Side-chain substitutions in a minibinder designed against N-(5'-phosphoribosyl)anthranilate isomerase

The target was N-(5'-phosphoribosyl)anthranilate isomerase from a Flavobacteriales bacterium.

Target sequence: MKVKVCGMRTWENIQMVAGASPDYLGFIHYVDSPRDVSKLKMKFVVQSLPENIEPVAVFVNADVDFAQGKIEENGYTHVQLHGNESPEYCRNLMSGVKIIKAFQINKEFDFASLQDYEQVCDYYLFDTSGAEPGGTGKKFDWDLLQKYEGKKPFFLSGGIGEDDVPKIKSLVMPALFAIDVNSKFEIEPAVKDSGMLGVFIKAIRNE

Starting binder sequence: MSSSSGRDLTKEERRLFRDAMFKHPDKSEAVLEKYLGDSDDDEDAGISPQDRLLRQEDDEEAQRIVMEAIRAVQ

Computed backbone of the complex, before any changes:
């Protein structure tokens, strides 16, 4: 099981988290996020990562030119599109990077709509945090994911914390590729508790 | 501002930079402090030399500083 840690920002924190050997690190390019890195030069951070860690640029409905520029400038190997980006957007983004298309999962989500993305992205991400009114921290309804019958690998995201380890390990979903974590592992926005992450990653990997 | 004018590090340079920053933090930080640490600007309060590198707008200067850090540990 792969692990992605999203919302990284400061040099020292990135290096400490990299020491816990996640498979992916996410860097958010969205000016409304407290974790935004768009005004920073991430090129040398990316180039300093161990080779086993893939850098992921995260965008939310960004202009294609802006996204392409940030990917080229910083050398990201993966892109996570976390907005309402169309299949056409994904097709036109650029060659040479892996594309993760994120979808917010709720009872209204139509899994048949995923077929429009099948040929234009490499992974899905299913964000189960939901936008329930007053329901932030409503813990996911991973049973909804049983409706996904496709083979495209996906990242499971949305309010995942250390208490979820037993449930994650009990999941029987052949397409589940990775676990994506962020805020539940933070000391404060954009500052991860690397010790807590180290424990989580070892537990997910039975180490 | 200006287009990215610094070159990408080679595969070997990336490895050397990673080693400099992870395995030789005292030497690499001393280089960053030398070129980025002289802050007359109070806006840098509590910002490490490493994070000041992320704010360096001159890509060629940033690359030169990175190469100095590599050189310092070899």
């Amino acid at each position: 099981m792969k692990v992605k840690v999203c919302g990284m920002r400061t040099w020292e924190n990135i290096q400490m988290v990299a020491g816990a050997s996640p498979d992916y690190l996410g860097f958010i390019h969205y000016v409304d996020s407290p974790r935004d890195v768009s005004k920073l030069k991430m090129k040398f951070v990316v180039q300093s990562l161990p080779e086993n860690i893939e850098p992921v640029a995260v965008f939310v409905n960004a202009d294609v030119d802006f996204a392409q520029g940030k990917i080229e400038e910083n050398g990201y190997t993966h892109v996570q599109l976390h907005g309402n980006e169309s299949p056409e957007y994904c097709r036109n983004l650029m060659s040479g990077v892996k594309i993760i298309k994120a979808f917010q999962i709720n009872k209204e989500f139509d899994f048949a709509s995923l077929q429009d993305y099948e040929q234009v992205c490499d992974y899905y991400l299913f964000d189960t945090s939901g936008a329930e009114p007053g329901g932030t921290g409503k813990k996911f309804d991973w049973d909804l994911l049983q409706k996904y019958e496709g083979k495209k690998p996906f990242f499971l995201s949305g309010g995942i914390g250390e208490d979820d380890v037993p449930k994650i390990k009990s999941l029987v979903m052949p397409a589940l590729f990775a676990i994506d974590v962020n805020s539940k592992f933070e000391i404060e926005p954009a500052v991860k508790d690397s010790g807590m992450l180290g424990v989580f990653i070892k537990a997910i990997r039975n180490e | 501002m200006s287009s990215s004018s610094g070159r990408d590090l080679t595969k070997e340079e990336r490895r050397l930079f990673r080693d400099a920053m992870f395995k030789h933090p005292d030497k690499s930080e001393a280089v960053l402090e030398k070129y980025l640490g002289d802050s007359d600007d109070d806006e840098d309060a509590g910002i490490s030399p490493q994070d000041r590198l992320l704010r360096q707008e001159d890509d060629e200067e940033a690359q030169r500083i990175v190469m100095e850090a590599i050189r310092a540990v070899q």

All structures and effects on binding described here were predicted computationally, not measured.

The first variant placed methionine, leucine, isoleucine and tyrosine at the binder's Phe17, Phe22, Arg55 and Glu57, respectively, and was predicted to weaken binding. In the starting design, Phe17 lay against target Trp11, Phe44 and Ser48, and Phe22 against target Gln15 and Pro50, while the other two residues only grazed the target. Losing both rings from the first helix may have been costly, but the variant could not be reliably positioned and no single substitution could be blamed.

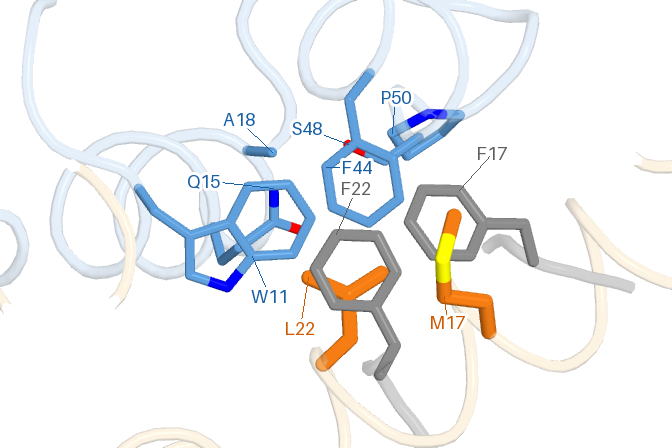
Met17 and Leu22 near target Trp11, Gln15, Phe44, Ser48 and Pro50, with old side chains gray, new ones orange and target residues blue. Dashes in these pictures mark polar contacts in a single prediction; a bond that most other predictions lack is treated as absent in the text.

Leucine in place of the binder's Gln56 left predicted affinity essentially unchanged. Both side chains only brushed target Lys41 from a loop, which suggested that polarity mattered little here. The starting design was retained.

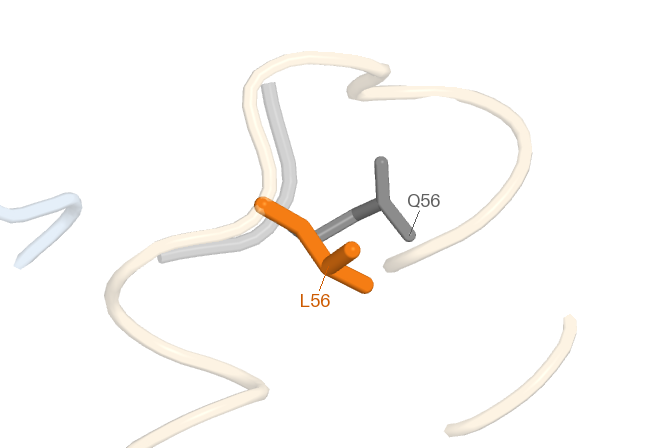
Leucine in place of Gln56, with no target residue near enough to be drawn.

Asparagine in place of the binder's Phe22 was also computed to be neutral and was not kept. The small amide gave up the ring's packing against target Gln15 and Pro50 but formed a hydrogen bond to the backbone of target Ser48. The polar contact may have offset the lost nonpolar surface.

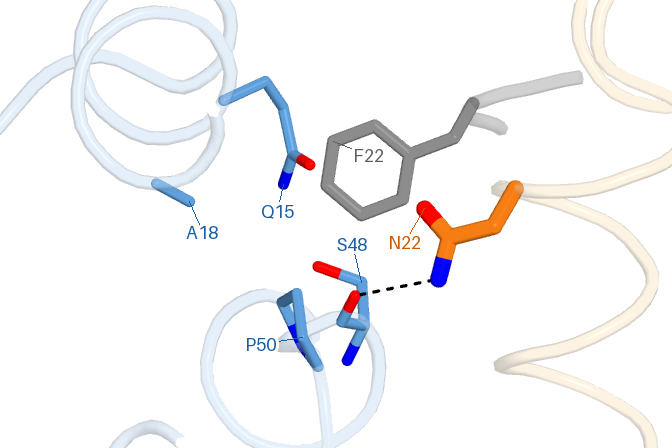
Asparagine in place of Phe22, with target Gln15, Ala18, Ser48 and Pro50.

With phenylalanine in place of Leu54, in the binder's third helix, predicted affinity fell. The leucine had nestled against target Trp11, Leu40 and Val45, and its backbone was hydrogen-bonded to that of target Lys41. The variant gave no dependable model of the complex, but a larger, rigid ring may have fitted this hydrophobic site poorly.

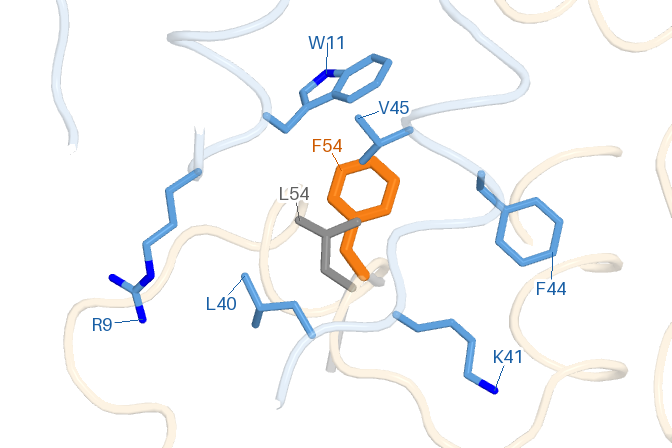
Phenylalanine in place of Leu54, with target Arg9, Trp11, Leu40, Lys41, Phe44 and Val45.

Tryptophan in place of the binder's Phe22 was predicted to strengthen binding. The indole kept the contact with target Gln15, exchanged target Pro50 for Ala18 and Ser48, and hydrogen-bonded to the Ser48 backbone. It thus seemed to combine the packing of phenylalanine with the hydrogen bonding of asparagine. Binder Arg18 also reached target Glu51, although binder Arg7 and Asp8 lost their polar contacts with target Lys43. This variant became the best design so far.

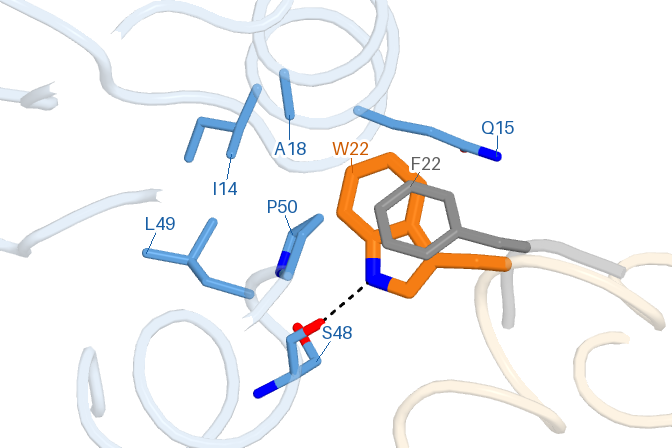
Tryptophan in place of Phe22, with target Ile14, Gln15, Ala18, Ser48, Leu49 and Pro50.

A variant of that binder with proline in place of Arg7, lysine in place of Arg14, asparagine in place of Arg18 and tyrosine in place of Asp51 was predicted to destabilize the complex severely. Arg7 had been peripheral, and Arg14 had rested on target Gln47. Arg18 had formed a salt bridge with target Glu51, and Asp51 had hydrogen-bonded to the backbone of target Trp11. Removing these two charged anchors was a plausible cause, though no trustworthy binding mode emerged to test the idea.

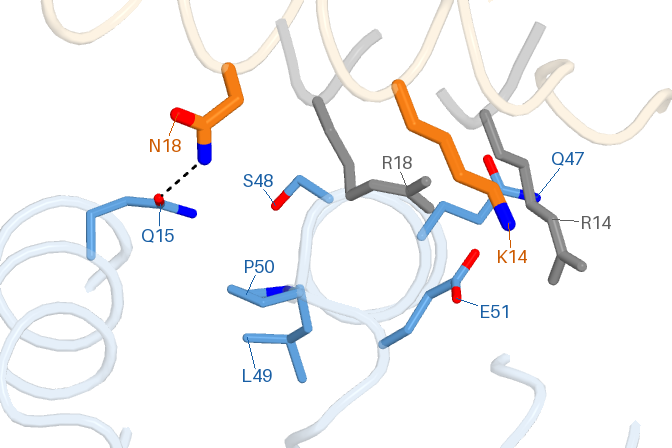
Asn18 and Lys14 in place of arginines, with target Gln15 and Gln47 through Glu51.

Introducing lysine, threonine, tyrosine and isoleucine in place of the binder's Met1, Leu9, Phe17 and Asp51, respectively, was computed to be highly unfavorable. Met1 had no lasting contact, and Leu9 had touched target Gln47. Tyrosine added a hydroxyl to a ring lying against target Trp11 and Phe44, while isoleucine could not accept a side-chain hydrogen bond from the target Trp11 backbone as aspartate could. Either might have hurt, but the variant's placement was too uncertain to tell.

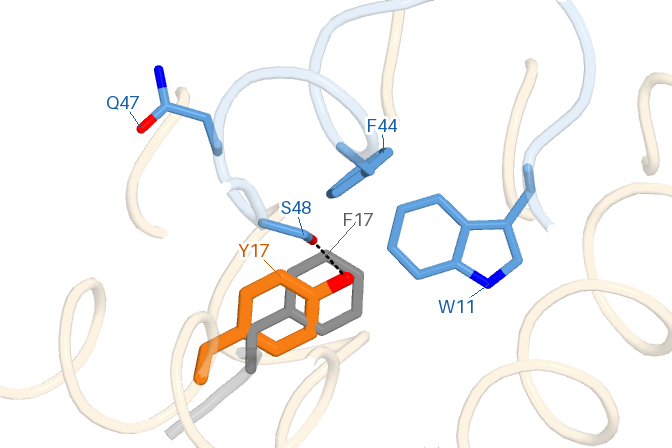
Tyrosine in place of Phe17, with target Trp11, Phe44, Gln47 and Ser48.

Asparagine in place of the binder's Ser3, together with phenylalanine in place of Arg18, was predicted to diminish binding, and no reliable arrangement of the complex was found. Ser3 had made no persistent contact, so the likelier cause was the loss of Arg18, which had lain along target Ser48 and Leu49. Phenylalanine offered bulk but no charge to pair with target Glu51.

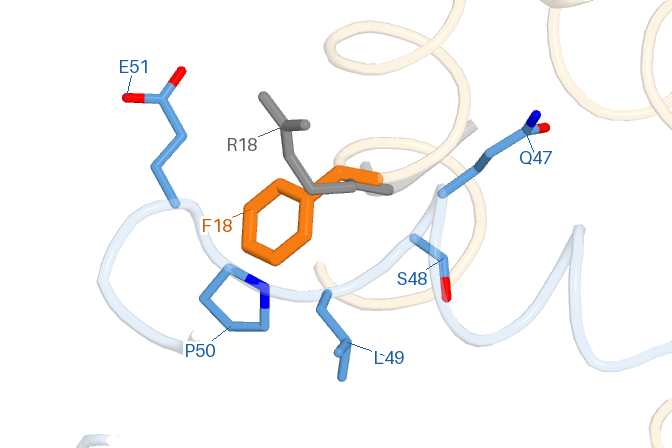
Phenylalanine in place of Arg18, with target Gln47 through Glu51.

With leucine in place of the binder's Phe17 and valine in place of Gln50, predicted affinity rose sharply. Leu17 still met target Phe44 and Ser48 but no longer reached Trp11 or Gln47, and Val50 presented a wholly nonpolar side chain to target Trp11, where glutamine had been. Binder Trp22 now also touched target Trp11, and binder Arg18 and Arg7 regained hydrogen bonds at target Leu49 and Lys43, respectively. The smaller residues may have let the helices settle better, though their contributions could not be separated. Both were carried forward in the new best design so far.

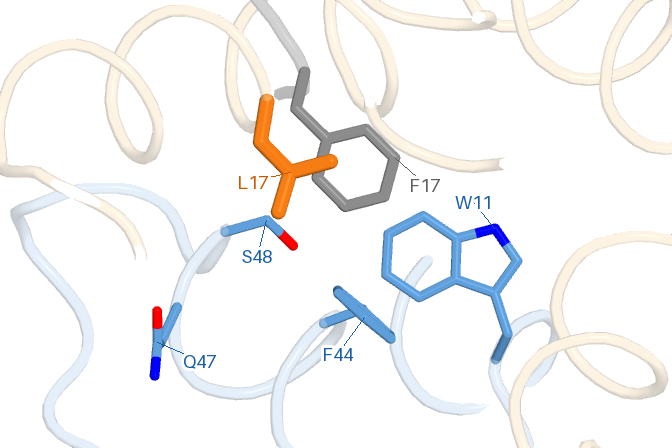
Leucine in place of Phe17, with target Trp11, Phe44, Gln47 and Ser48.

Glutamine in place of the binder's Glu57 had no appreciable predicted effect and was not adopted. The glutamate had only skimmed target Lys41, and the glutamine skimmed both Lys39 and Lys41. Despite these nearby lysines, a negative charge at this loop position appeared dispensable.

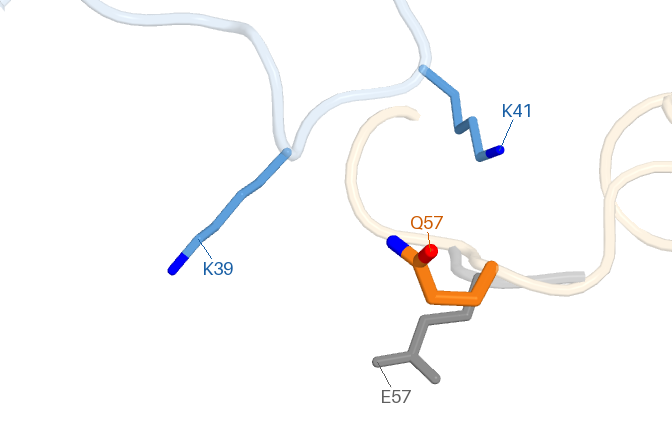
Glutamine in place of Glu57, with target Lys39 and Lys41.

Phenylalanine in place of the binder's Leu9, combined with threonine in place of Leu17, was predicted to weaken binding greatly. Phe9 reached target Phe44, whereas Leu9 had only grazed target Gln47. Thr17 kept target Ser48 but lost Phe44, and binder Gln63 lost a hydrogen bond to target Lys43. A short, polar side chain at position 17 was probably a poor match for the neighboring aromatic surface.

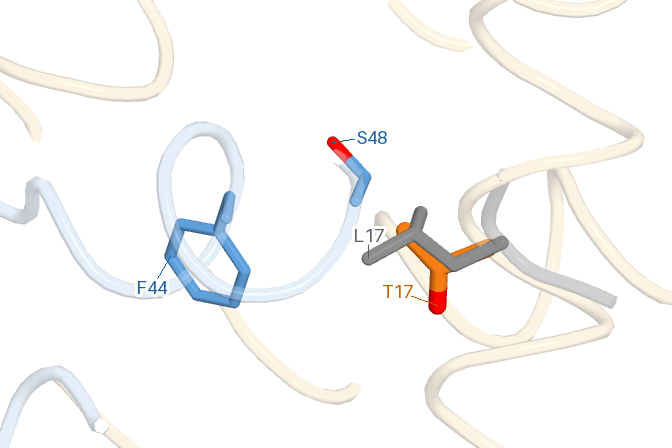
Threonine in place of Leu17, with target Phe44 and Ser48.

Aspartate in place of the binder's Leu54 was computed to be strongly unfavorable, leaving no credible bound structure. The leucine had packed against target Val45 while pairing its backbone with target Lys41, and a carboxylate there would probably have been costly to strip of water. Taken with the phenylalanine variant, this suggested that the site was selective for both shape and nonpolar character.

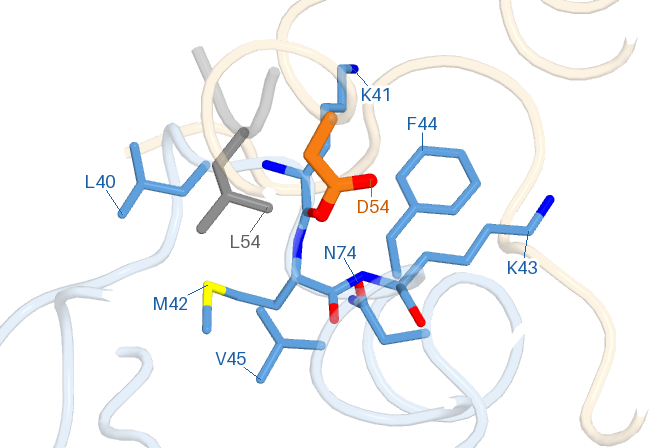
Aspartate in place of Leu54, overlaid on the earlier design's pose, with target Leu40 through Val45 and Asn74.

Predicted affinity fell steeply with glutamate in place of the binder's Arg18 and aspartate in place of Glu29. The latter was a conservative change in the second helix, at a residue in only marginal contact with target Trp11. The former reversed a charge that had paired with target Glu51 and removed a hydrogen-bond donor to the target Leu49 backbone. It was the more probable cause, although the variant's position on the target remained unresolved.

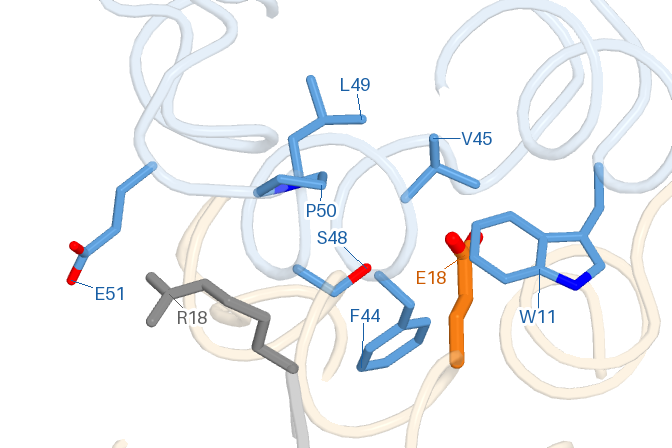
Glutamate in place of Arg18, overlaid on the earlier design's pose, with target Trp11, Phe44, Val45 and Ser48 through Glu51.

Tyrosine in place of the binder's Arg7 made little difference to predicted binding and was not retained. The backbone hydrogen bond to target Lys43 persisted, consistent with its needing no particular side chain. The ring added packing against target Lys43 and Phe44, and the contacts did not explain why this brought no gain.

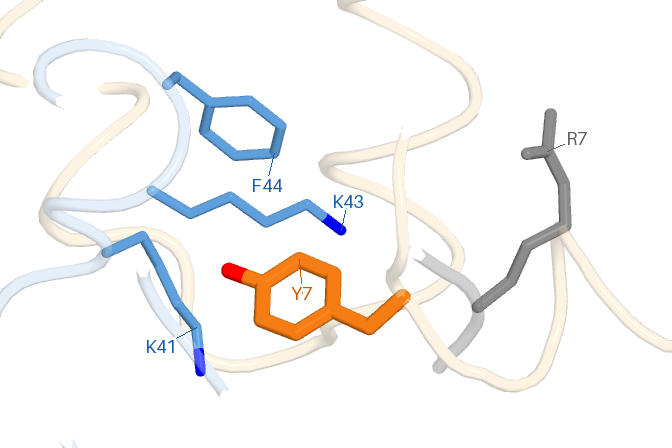
Tyrosine in place of Arg7, with target Lys41, Lys43 and Phe44.

Leucines in place of the binder's Arg18 and Val50 were predicted to diminish binding markedly, and the complex could not be modelled with confidence. Leu18 could reproduce neither the salt bridge to target Glu51 nor the hydrogen bond to target Leu49, and Leu50 may have crowded target Trp11. Every variant lacking Arg18 had been predicted to bind more weakly, although each also carried another substitution.

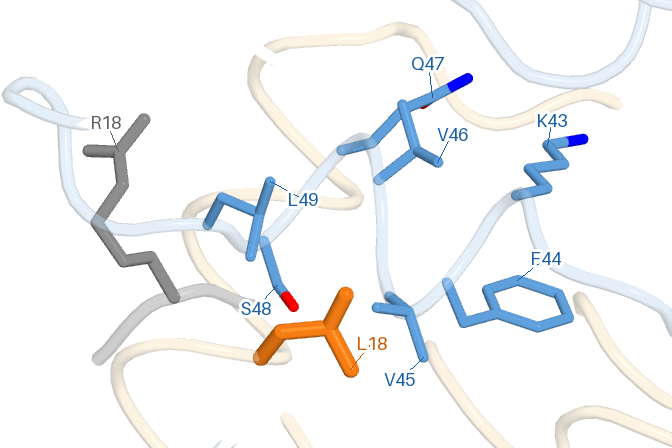
Leucine in place of Arg18, overlaid on the earlier design's pose, with target Lys43 through Leu49.

Phenylalanine in place of the binder's Leu9, this time alone, was predicted to stabilize the complex. Where leucine had scarcely reached target Gln47, the ring spread over target Lys43, Phe44 and Gln47, and the residue formed a backbone hydrogen bond with Gln47. Binder Arg14 and Trp22 gained hydrogen bonds to target Gln47 and Ser48, respectively, while binder Leu17 lost contact with target Phe44. The result pointed to Thr17 as the liability in the earlier pairing, and this variant became the best design so far.

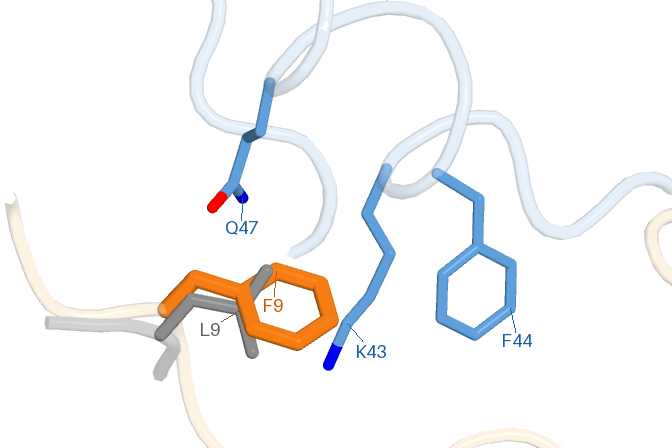
Phenylalanine in place of Leu9, with target Lys43, Phe44 and Gln47.

A variant with glutamate in place of the binder's Ser5, leucines in place of Pro49 and Gln56, and methionine in place of Ala69 was predicted to boost binding. Only Leu56 engaged the target steadily, through a backbone hydrogen bond to Lys41, yet that substitution alone had been neutral in the starting design. Elsewhere, binder Leu17 recovered target Phe44, binder Met21 met target Ser48, and binder Ala62 met target Lys41. The effect may have been indirect, through the binder's conformation, and could not be assigned to one substitution. All four were kept.

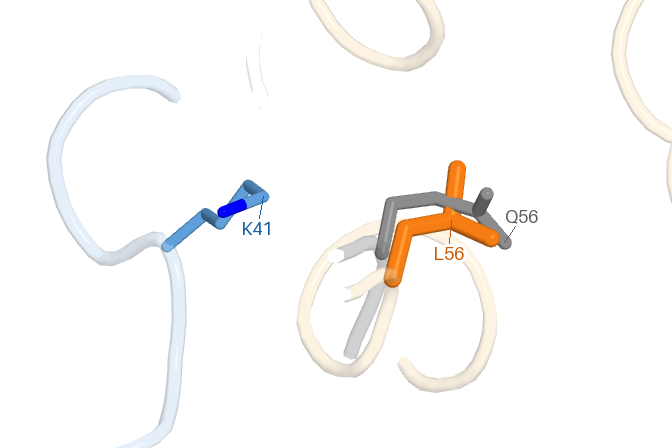
Leucine in place of Gln56, with target Lys41.

Proline in place of the binder's Ser39 was computed to be roughly neutral and was not carried forward. Neither residue made lasting contact with the target from this loop. Binder Ser48 came to rest against target Glu12, but binder Asp51 also drew near that like-charged residue, so the two effects may have cancelled.

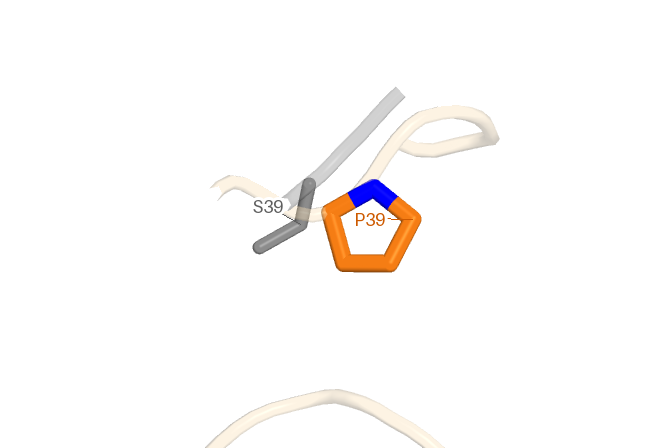
Proline in place of Ser39, with no target residue near enough to be drawn.

The best design overall therefore carried Glu5, Phe9, Leu17, Trp22, Leu49, Val50, Leu56 and Met69. Its interface was modelled with confidence, and its predicted affinity was far higher than that of the starting design.

Final binder sequence: MSSSEGRDFTKEERRLLRDAMWKHPDKSEAVLEKYLGDSDDDEDAGISLVDRLLRLEDDEEAQRIVMEMIRAVQ

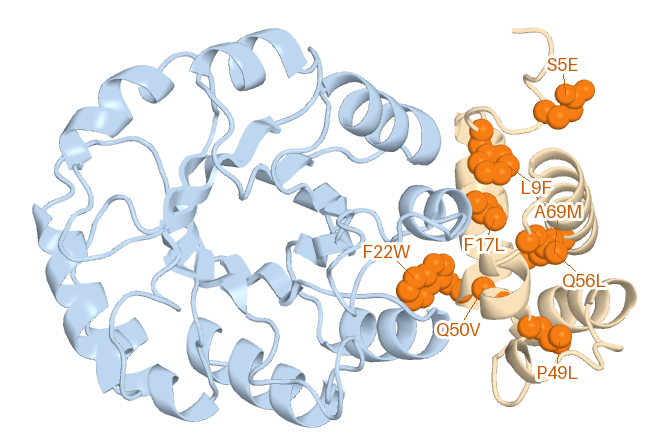
The final complex, with the target pale blue, the binder pale orange and side chains that differ from the start shown as orange spheres.

Overall, the predictions favored a binder that covered target Trp11 and Phe44 with well-fitted nonpolar side chains and made polar contacts around them. In the binder, this meant phenylalanine at position 9 against target Lys43, Phe44 and Gln47, leucine at 54 against target Val45, and leucine at 17 paired with valine at 50. Tryptophan suited position 22, apparently because it could both pack and hydrogen-bond at target Ser48. The models also supported keeping binder Arg18 for target Glu51 and the Leu49 backbone, and binder Asp51 for the target Trp11 backbone, although neither was substituted alone. They disfavored threonine at 17, phenylalanine or aspartate at 54, and every variant that removed Arg18 or Asp51, whereas single substitutions at binder loop positions 7, 39, 56 and 57 made little predicted difference.